The target is a bacterial DM2 domain-containing protein, or possibly a single domain of it. The site is mostly helical, with contributions from nearby strands and loops, and it mixes hydrophobic side chains with polar and charged ones.

Target sequence: MHAPVQPSTELGAVVGNDKLPRSQVISKVWDYIKSNNLQNPENKREIMADDKLKKVFGKDKVTMFEMNKHISAHVKS

The binder is a 123-residue nanobody, starting from: DVQLVESGGGLVQPGGSLRLSCAASGRTSSLEVMGWFRQAPGKEREFIGAIALFWDYTYYALSEKGRFTISRDNSKNTLYLQMNSLRPEDTAVYYCAAIKKDSDYSLELWDYWGQGTLVTVSS

The predicted pose of the binder on its target:
């Protein structure tokens, strides 16, 4: 059982403002990253934040595993 | 306190398939990410893919257009790597690895490693 989660305003700019399953949160973030070419071409495991993602990550670059921690801080059950 | 044990490696002909298993034991609830790497002789260790356990999201390195699939047992203690359409260049030692929930992900360090299982693709 996984209750839907509520994105923060900042994360909502990327995934929408409605509650959604956690699996959809992460997949929508990845869709956004790929469609905007935000992966570092020299290291695809590194995400180069744009203006929207900077508000979620609090920094310009994160690894894809570090990203999970920042996204967790931007959802509420 | 977490142990990872790979199995399923062996000799396979080109074009064949093989499924690797990684059994996790010990304090497995402390894990956040599990994944697969490989290392061919004389080459650097190469990331294959991983699953973020809380998010239940799988992602892959951009190499082989869907030939490899990562999955896990619903009991969540076993990670699988399904490899299809195998080629001689897939010959390597394959490693299971994991990251703890409290790890410093900014360093991209993997906390636990298995011993590896050898896959040989040869005609």
């Amino acid at each position: 059982m996984h209750a839907p989660v509520q994105p923060s305003t900042e994360l909502g700019a990327v995934v929408g403002n409605d509650k959604l399953p956690r699996s959809q949160v992460i997949s929508k973030v990845w869709d956004y990253i790929k469609s905007n070419n935000l992966q570092n071409p020299e290291n695809k495991r590194e995400i180069m934040a744009d203006d929207k993602l900077k508000k979620v990550f609090g920094k310009d670059k994160v690894t894809m595993f570090e990203m999970n921690k920042h996204i967790s801080a931007h959802v509420k059950s | 306190d977490v142990q990872l044990v790979e199995s399923g490696g062996g000799l396979v002909q080109p074009g064949g398939s093989l499924r690797l298993s990684c059994a996790a034991s010990g304090r497995t609830s402390s894990l956040e990410v599990m994944g697969w790497f490989r290392q061919a002789p004389g080459k650097e260790r190469e990331f294959i893919g991983a699953i973020a356990l809380f998010w239940d999201y799988t992602y892959y390195a951009l190499s082989e257009k869907g030939r490899f699939t990562i999955s896990r047992d619903n009991s969540k203690n076993t990670l699988y790597l399904q490899m299809n359409s195998l080629r001689p260049e897939d010959t390597a030692v394959y490693y299971c690895a994991a990251i703890k929930k409290d790890s410093d992900y900014s360093l991209e360090l993997w906390d636990y490693w298995g011993q590896g299982t050898l896959v040989t693709v040869s005609s």

All structures here are modeled, and every effect on binding is a prediction rather than a measurement. Each trial alters the best design so far, called the reference. Numbering runs sequentially along each chain, without an antibody scheme, and residues belong to the nanobody unless marked as the target's.

## Trial 1: Position 31

Threonine goes in place of Leu31, a residue of the CDR1 loop with no lasting target contact. Predicted affinity stays level with the reference. Threonine makes no steady contact either, which probably explains the tolerance.

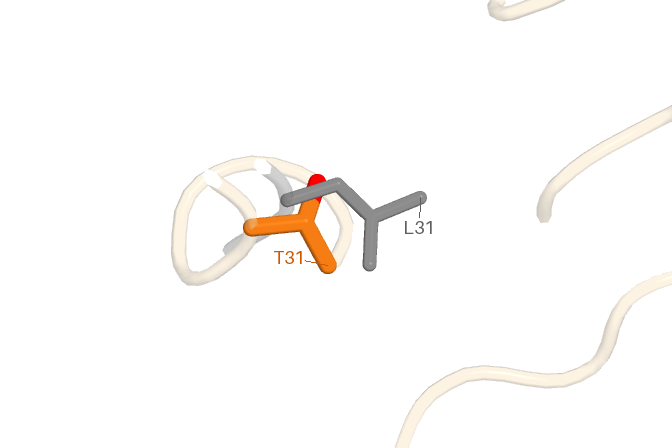
Threonine in place of Leu31, with the old side chain gray and the new one orange; target residues, blue in these close-ups, are too distant to appear. Only one of the repeated predictions is pictured each time, with dashes for its possible hydrogen bonds; the discussion ignores those that don't recur across predictions.

## Trial 2: Positions 105 and 106

In CDR3, glutamate goes in place of both Tyr105 and Ser106. The tyrosine lies against target Phe65, Glu66 and Lys69 and makes a backbone hydrogen bond to target Thr63, while the serine grazes target Thr63 and Glu66. The variant is predicted to associate about as readily as the reference.

Glu105 gives up target Phe65 and the hydrogen bond but forms a salt bridge with target Lys69, which Glu32 and Ser103 now also reach. Glu106 remains peripheral. The gains and losses may cancel.

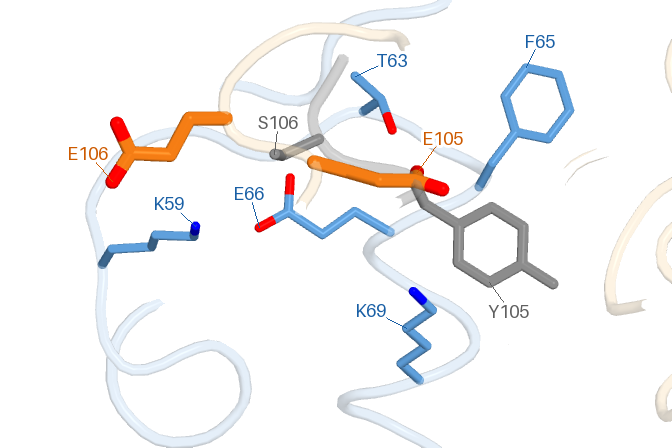
Glutamate in place of Tyr105 and Ser106, with target Lys59, Thr63, Phe65, Glu66 and Lys69.

## Trial 3: Position 108

Aspartate goes in place of Glu108, a CDR3 residue that forms a salt bridge with target Arg45 and rests against target Thr63 and Phe65. In the model, this variant performs on par with the reference. The shorter acid only brushes target Arg45 and Phe65, suggesting that the salt bridge adds little.

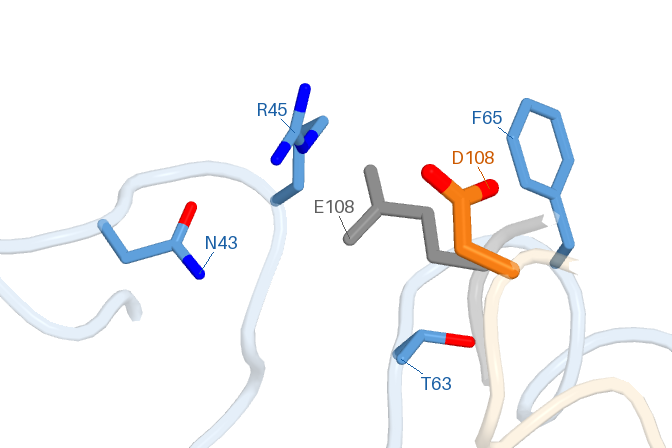
Aspartate in place of Glu108, with target Asn43, Arg45, Thr63 and Phe65.

## Trial 4: Position 55

Isoleucine goes in place of Trp55, a CDR2 residue nestled among the target's helical residues Arg22, Val25, Ile26, Asn68, Ile71 and Ser72. The nanobody's predicted hold on the target is weaker. No reliable bound structure emerges, but a smaller, branched side chain plausibly fills this largely hydrophobic patch less well than a flat ring.

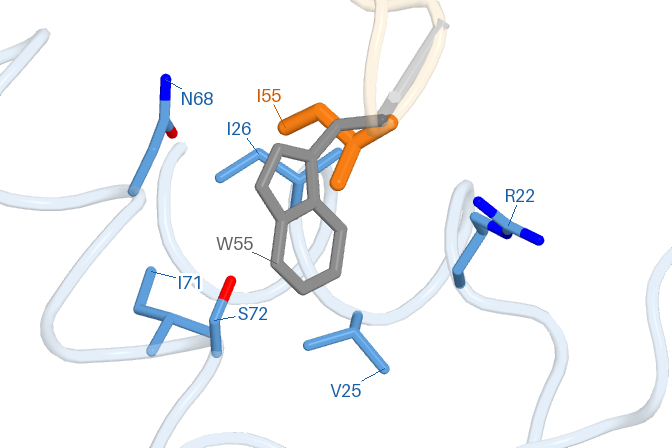
Isoleucine in place of Trp55, overlaid on the reference pose, with target Arg22, Val25, Ile26, Asn68, Ile71 and Ser72.

## Trial 5: Position 105

Isoleucine goes in place of Tyr105, the neighbor of target Thr63, Phe65, Glu66 and Lys69. One would expect this variant to bind about as tightly as the reference.

Isoleucine keeps the packing without the hydrogen bond. Elsewhere, Lys101 gains a backbone hydrogen bond to target Lys69, and Ile99 leaves target Phe65. The ring at position 105 appears dispensable.

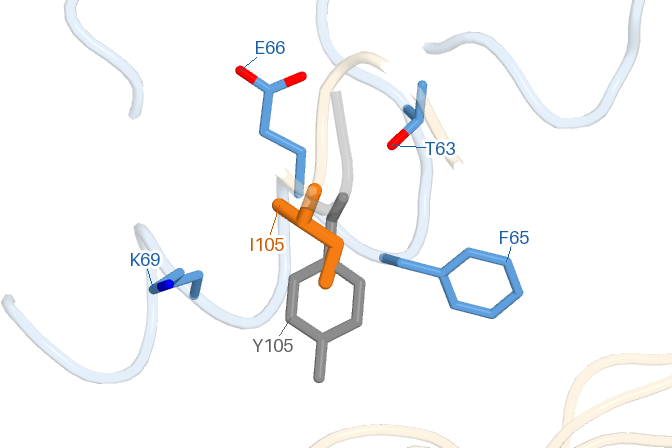
Isoleucine in place of Tyr105, with target Thr63, Phe65, Glu66 and Lys69.

## Trial 6: Positions 50 and 59

CDR2 takes valine in place of Ala50 and alanine in place of Tyr59. Both original residues touch target Phe65, and the tyrosine also meets target Met64. Predicted affinity falls below that of the reference.

The variant cannot be placed on the target with confidence. Crowding at position 50, a gap at 59, or both could be responsible.

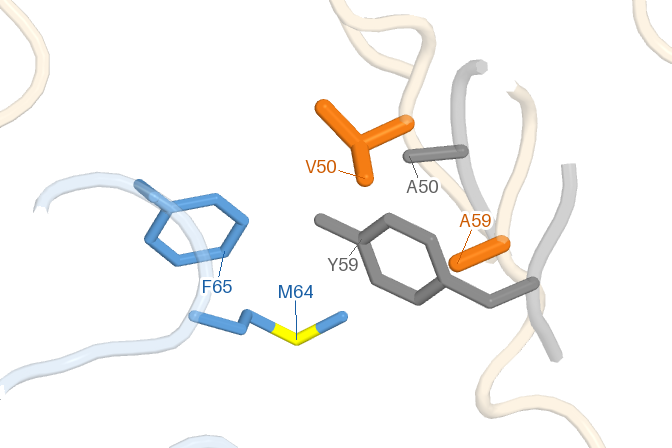
Valine in place of Ala50 and alanine in place of Tyr59, with target Met64 and Phe65.

## Trial 7: Position 110

Phenylalanine goes in place of Trp110, which leans from CDR3 onto target Phe65. The modeled variant associates about as readily as the reference. The smaller ring keeps that contact and seems sufficient, although Tyr105 slips off target Lys69.

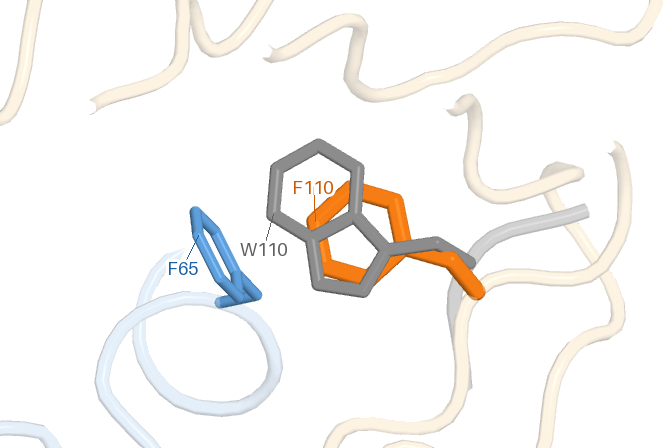
Phenylalanine in place of Trp110, with target Phe65.

## Trial 8: Position 108

Serine goes in place of Glu108, removing the charge that pairs with target Arg45. Against the target, the variant is predicted to perform on par with the reference.

Serine has no steady contact, Tyr105 loses its hydrogen bond to target Thr63, and Glu32 reaches target Lys69. Again the salt bridge looks optional, perhaps because water competes well for those charges.

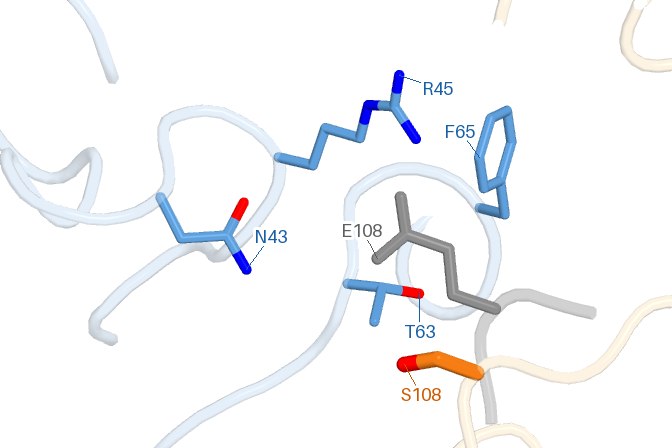
Serine in place of Glu108, with target Asn43, Arg45, Thr63 and Phe65.

## Trial 9: Positions 31 and 55

Isoleucine goes in place of Leu31, which lacks steady contacts, and phenylalanine in place of Trp55, on the patch around target Ile26 and Ile71. The predicted hold is stronger, and this variant replaces the starting design as the reference.

Phe55 touches the same target residues as tryptophan, while Ile31 stays off the interface. Phe54 picks up target Val75, Leu107 picks up target Thr63, and Glu108 stops packing against target Arg45. The smaller ring may let the loops settle better, though this trial cannot separate the two substitutions.

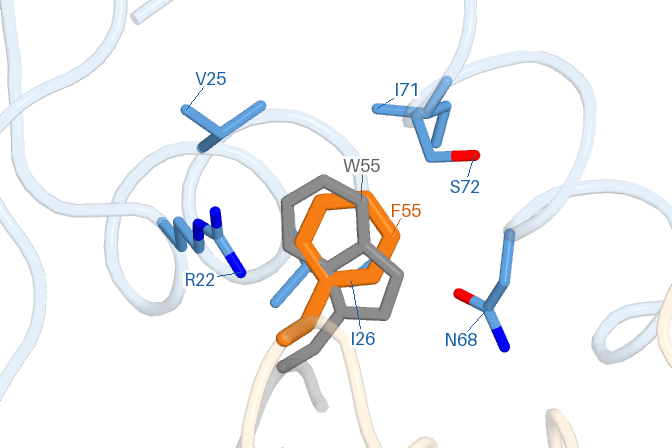
Phenylalanine in place of Trp55, with target Arg22, Val25, Ile26, Asn68, Ile71 and Ser72.

## Trial 10: Positions 55 and 99

Glutamine goes in place of Phe55 on the helical patch, and valine in place of Ile99, a CDR3 contact for target Phe65. One would expect this variant to bind far more weakly than the reference.

Its bound pose is uncertain. A polar amide against target Val25, Ile26 and Ile71 is a likely liability, but shortening residue 99 may contribute too.

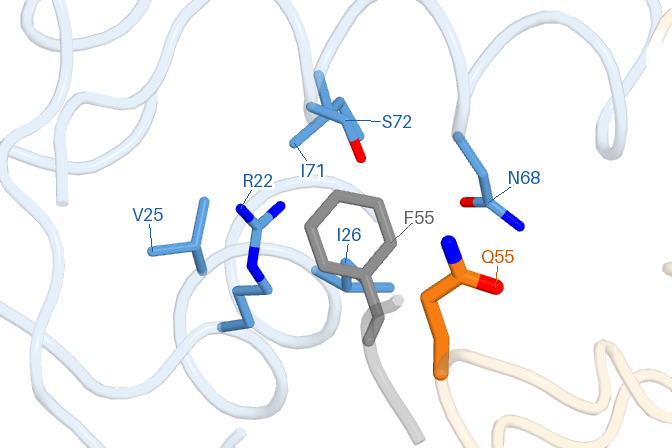
Glutamine in place of Phe55, with target Arg22, Val25, Ile26, Asn68, Ile71 and Ser72.

## Trial 11: Positions 52 and 107

Isoleucine goes in place of CDR2's Ala52, which skims target Asn68, and aspartate in place of CDR3's Leu107, which rests on target Arg45 and Thr63. Computed affinity is about the same, so the reference stands.

Ile52 reaches target Phe65 and Asn68, while Asp107 has no steady partner and Phe47 loses target Met64. Added packing in one loop may offset the loss in the other.

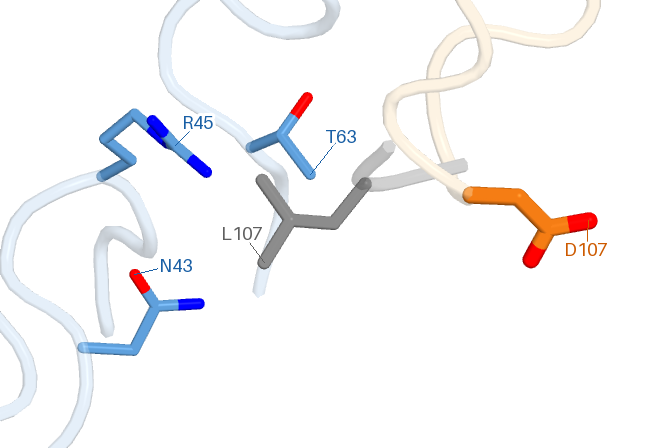
Aspartate in place of Leu107, with target Asn43, Arg45 and Thr63.

## Trial 12: Positions 54 and 59

Glycine goes in place of CDR2's Phe54, which covers target Arg22, Ser72 and Val75. Tryptophan goes in place of Tyr59, which touches target Trp30, Met64 and Phe65 and hydrogen-bonds to target Asn68. The variant is predicted to associate far less readily than the reference.

With no dependable pose, the cause stays open. Glycine removes a ring and may loosen the loop, while tryptophan adds bulk and lacks tyrosine's hydroxyl.

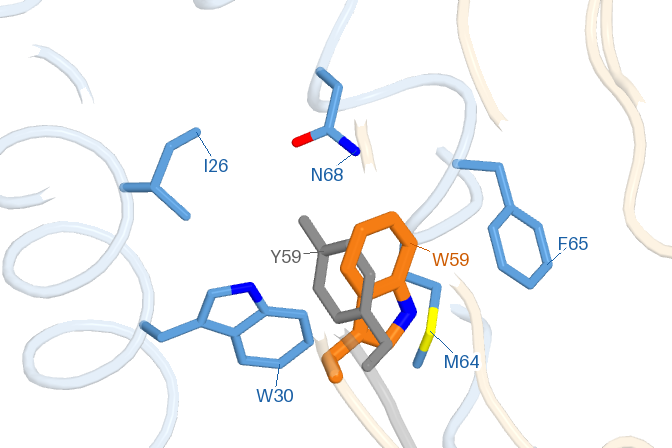
Tryptophan in place of Tyr59, with target Ile26, Trp30, Met64, Phe65 and Asn68.

## Trial 13: Positions 52 and 107

Leucine goes in place of Ala52, near target Asn68, again with aspartate in place of Leu107, beside target Arg45 and Thr63. The modeled variant performs on par with the reference.

Leu52 meets target Ile26, Phe65 and Asn68, Asp107 makes no lasting contact, and Glu108 returns to target Arg45. Position 52 seems to have spare room, though any benefit from filling it is not isolated.

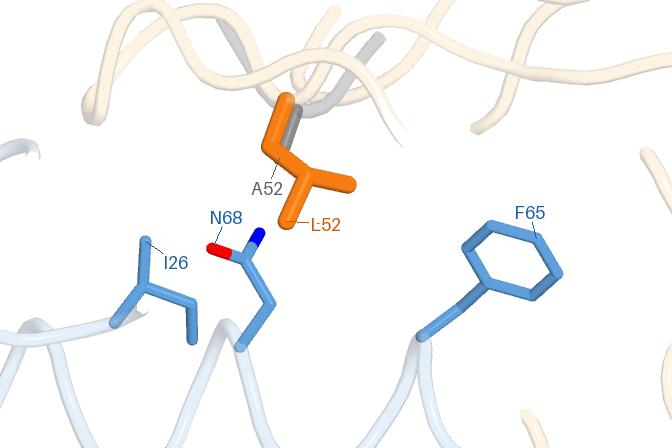
Leucine in place of Ala52, with target Ile26, Phe65 and Asn68.

## Trial 14: Position 59

Serine goes in place of Tyr59, whose ring spans target Trp30, Met64 and Phe65 and whose hydroxyl bonds to target Asn68. The nanobody's computed hold is weaker.

Serine only grazes target Met64, and Leu107 loses target Thr63. A hydroxyl apparently achieves little here without the ring's reach and packing.

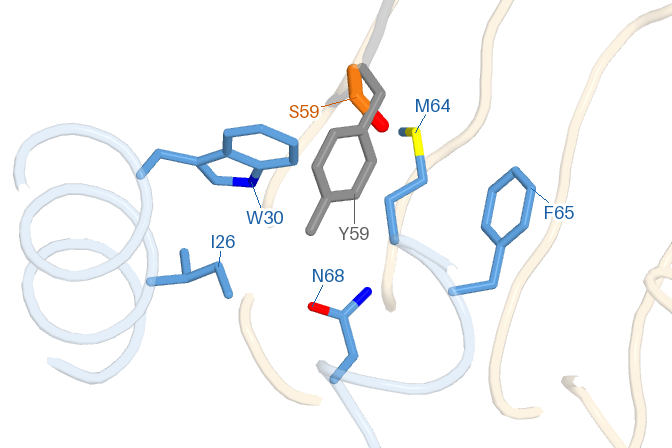
Serine in place of Tyr59, with target Ile26, Trp30, Met64, Phe65 and Asn68.

## Trial 15: Position 33

Isoleucine goes in place of Val33, a CDR1 residue touching target Phe65. One would expect this variant to bind more tightly, and it becomes the reference.

Ile33 keeps the same partner, and Ser103 gains a backbone hydrogen bond to target Lys69. The extra carbon probably makes a snugger fit against the target's aromatic ring.

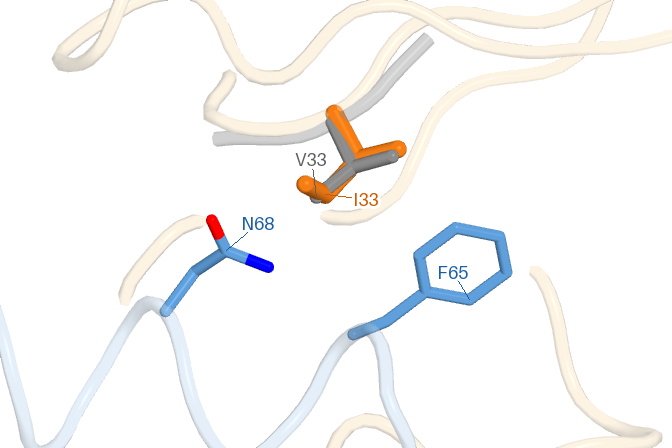
Isoleucine in place of Val33, with target Phe65 and Asn68.

## Trial 16: Position 32

Aspartate goes in place of Glu32, a CDR1 residue with no steady target contact in the reference. Predicted affinity improves greatly, and the variant is carried forward as the reference.

Asp32 only brushes target Lys69. Phe54 gains a backbone hydrogen bond to target Arg22, Tyr59 shifts its packing from target Phe65 to target Asn68, and Ser103 loses its bond to target Lys69. The shorter acid may place its charge better or steady the loop, but the contacts do not explain so large a gain.

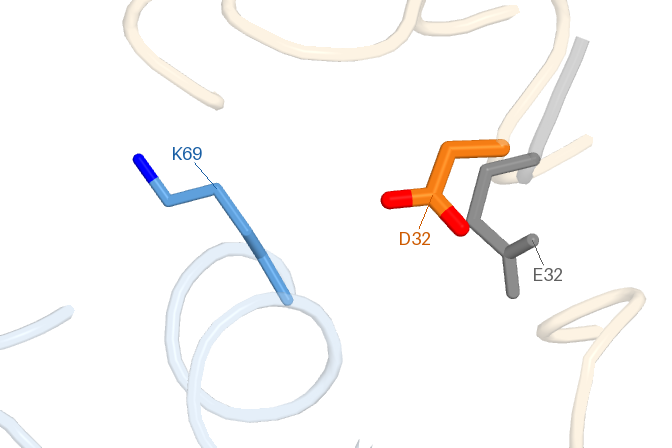
Aspartate in place of Glu32, with target Lys69.

## Trial 17: Position 55

Tryptophan goes in place of Phe55, returning the starting residue to the patch around target Ile26 and Ile71. The variant is predicted to perform worse than the reference.

Tryptophan keeps phenylalanine's partners, adds target Val75 and hydrogen-bonds to the backbone of target Asn68. Tyr59 gains target Met64 and Phe65, but Phe54 loses target Val75. The larger ring may displace its neighbor, and extra contacts need not mean a better fit. This single substitution supports a role for phenylalanine in trial 9.

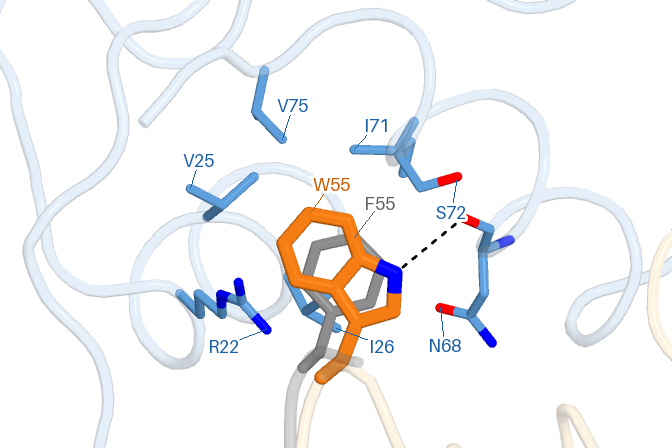
Tryptophan in place of Phe55, with target Arg22, Val25, Ile26, Asn68, Ile71, Ser72 and Val75.

## Trial 18: Position 107

Aspartate alone goes in place of Leu107, which now lies against target Arg45, Thr63 and Phe65. The predicted hold on the target weakens.

Asp107 loses target Thr63 but hydrogen-bonds to target Asn43 and, along with Glu108, forms a salt bridge with target Arg45. These bonds may not repay the cost of stripping water from a charge beside target Phe65. In trials 11 and 13, the larger residue 52 may have compensated, or leucine may have mattered less before it reached that ring.

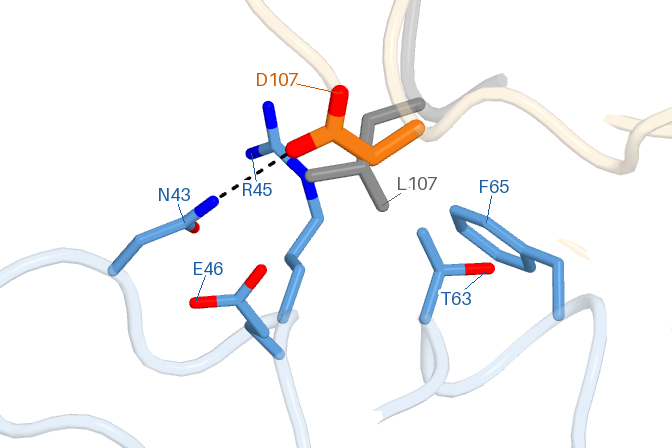
Aspartate in place of Leu107, with target Asn43, Arg45, Glu46, Thr63 and Phe65.

## Trial 19: Positions 55 and 110

Leucine goes in place of Phe55 on the helical patch, and methionine in place of Trp110 beside target Phe65. One would expect weaker binding than with the reference.

Leu55 gains a backbone-to-backbone hydrogen bond with target Ser23 but loses target Arg22, Val25 and Ser72. Met110 scarcely reaches target Phe65, and the contacts of Tyr59 and Leu107 shift. Losing either ring could account for the decline.

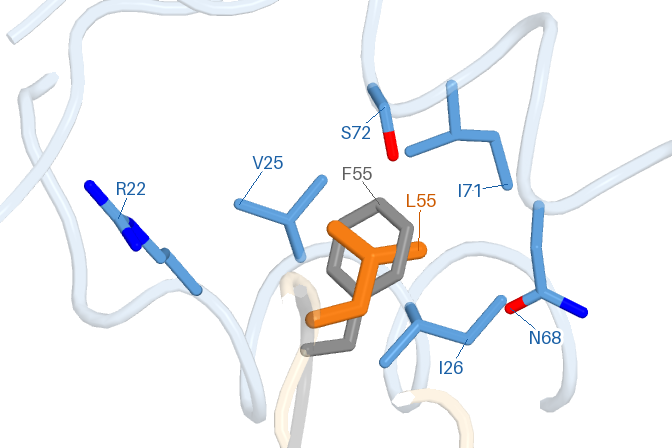
Leucine in place of Phe55, with target Arg22, Val25, Ile26, Asn68, Ile71 and Ser72.

## What the predictions favor

The best design overall comes from trial 16 and is predicted to bind far better than the start, with a confidently modeled interface. It carries isoleucine in place of Leu31, aspartate in place of Glu32, isoleucine in place of Val33 and phenylalanine in place of Trp55.

Final sequence: DVQLVESGGGLVQPGGSLRLSCAASGRTSSIDIMGWFRQAPGKEREFIGAIALFFDYTYYALSEKGRFTISRDNSKNTLYLQMNSLRPEDTAVYYCAAIKKDSDYSLELWDYWGQGTLVTVSS

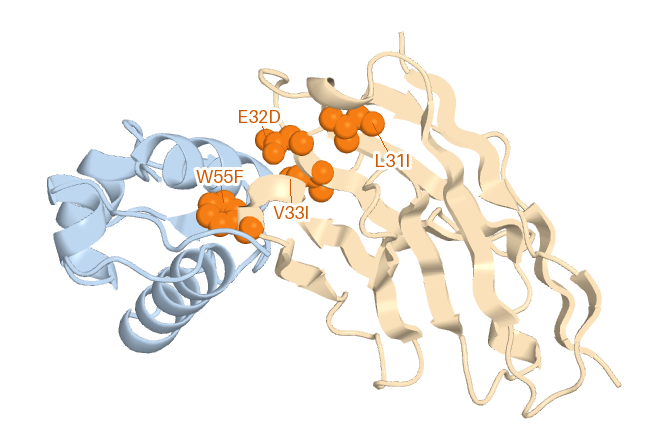
The whole final complex, with the target pale blue, the nanobody pale orange and the side chains that differ from the start as orange spheres.

The predictions favor a binder that covers two neighboring hydrophobic areas. On the target's helices, CDR2 supplies the rings of Phe54, Phe55, Tyr57 and Tyr59. Phenylalanine suits position 55 best among the residues tried, and position 59 favors tyrosine, which both packs and hydrogen-bonds to target Asn68. The case for Phe54 and Tyr57 rests mainly on their contacts, since neither is changed alone.

Around target Phe65, the favored design forms a nonpolar collar from Ile33, framework Phe47, Ile99, Leu107 and Trp110. Isoleucine is preferred to valine at 33, and phenylalanine can stand in at 110. At the edge, near target Lys69, aspartate is strongly favored over glutamate at 32, while positions 105 and 108 tolerate quite different side chains.

The predictions argue against aliphatic or polar residues at 55, a small residue at 59, and an acid at 107 on its own. For this target, they generally favor well-sized hydrophobic side chains at the center over extra hydrogen bonds or salt bridges gained at the expense of fit.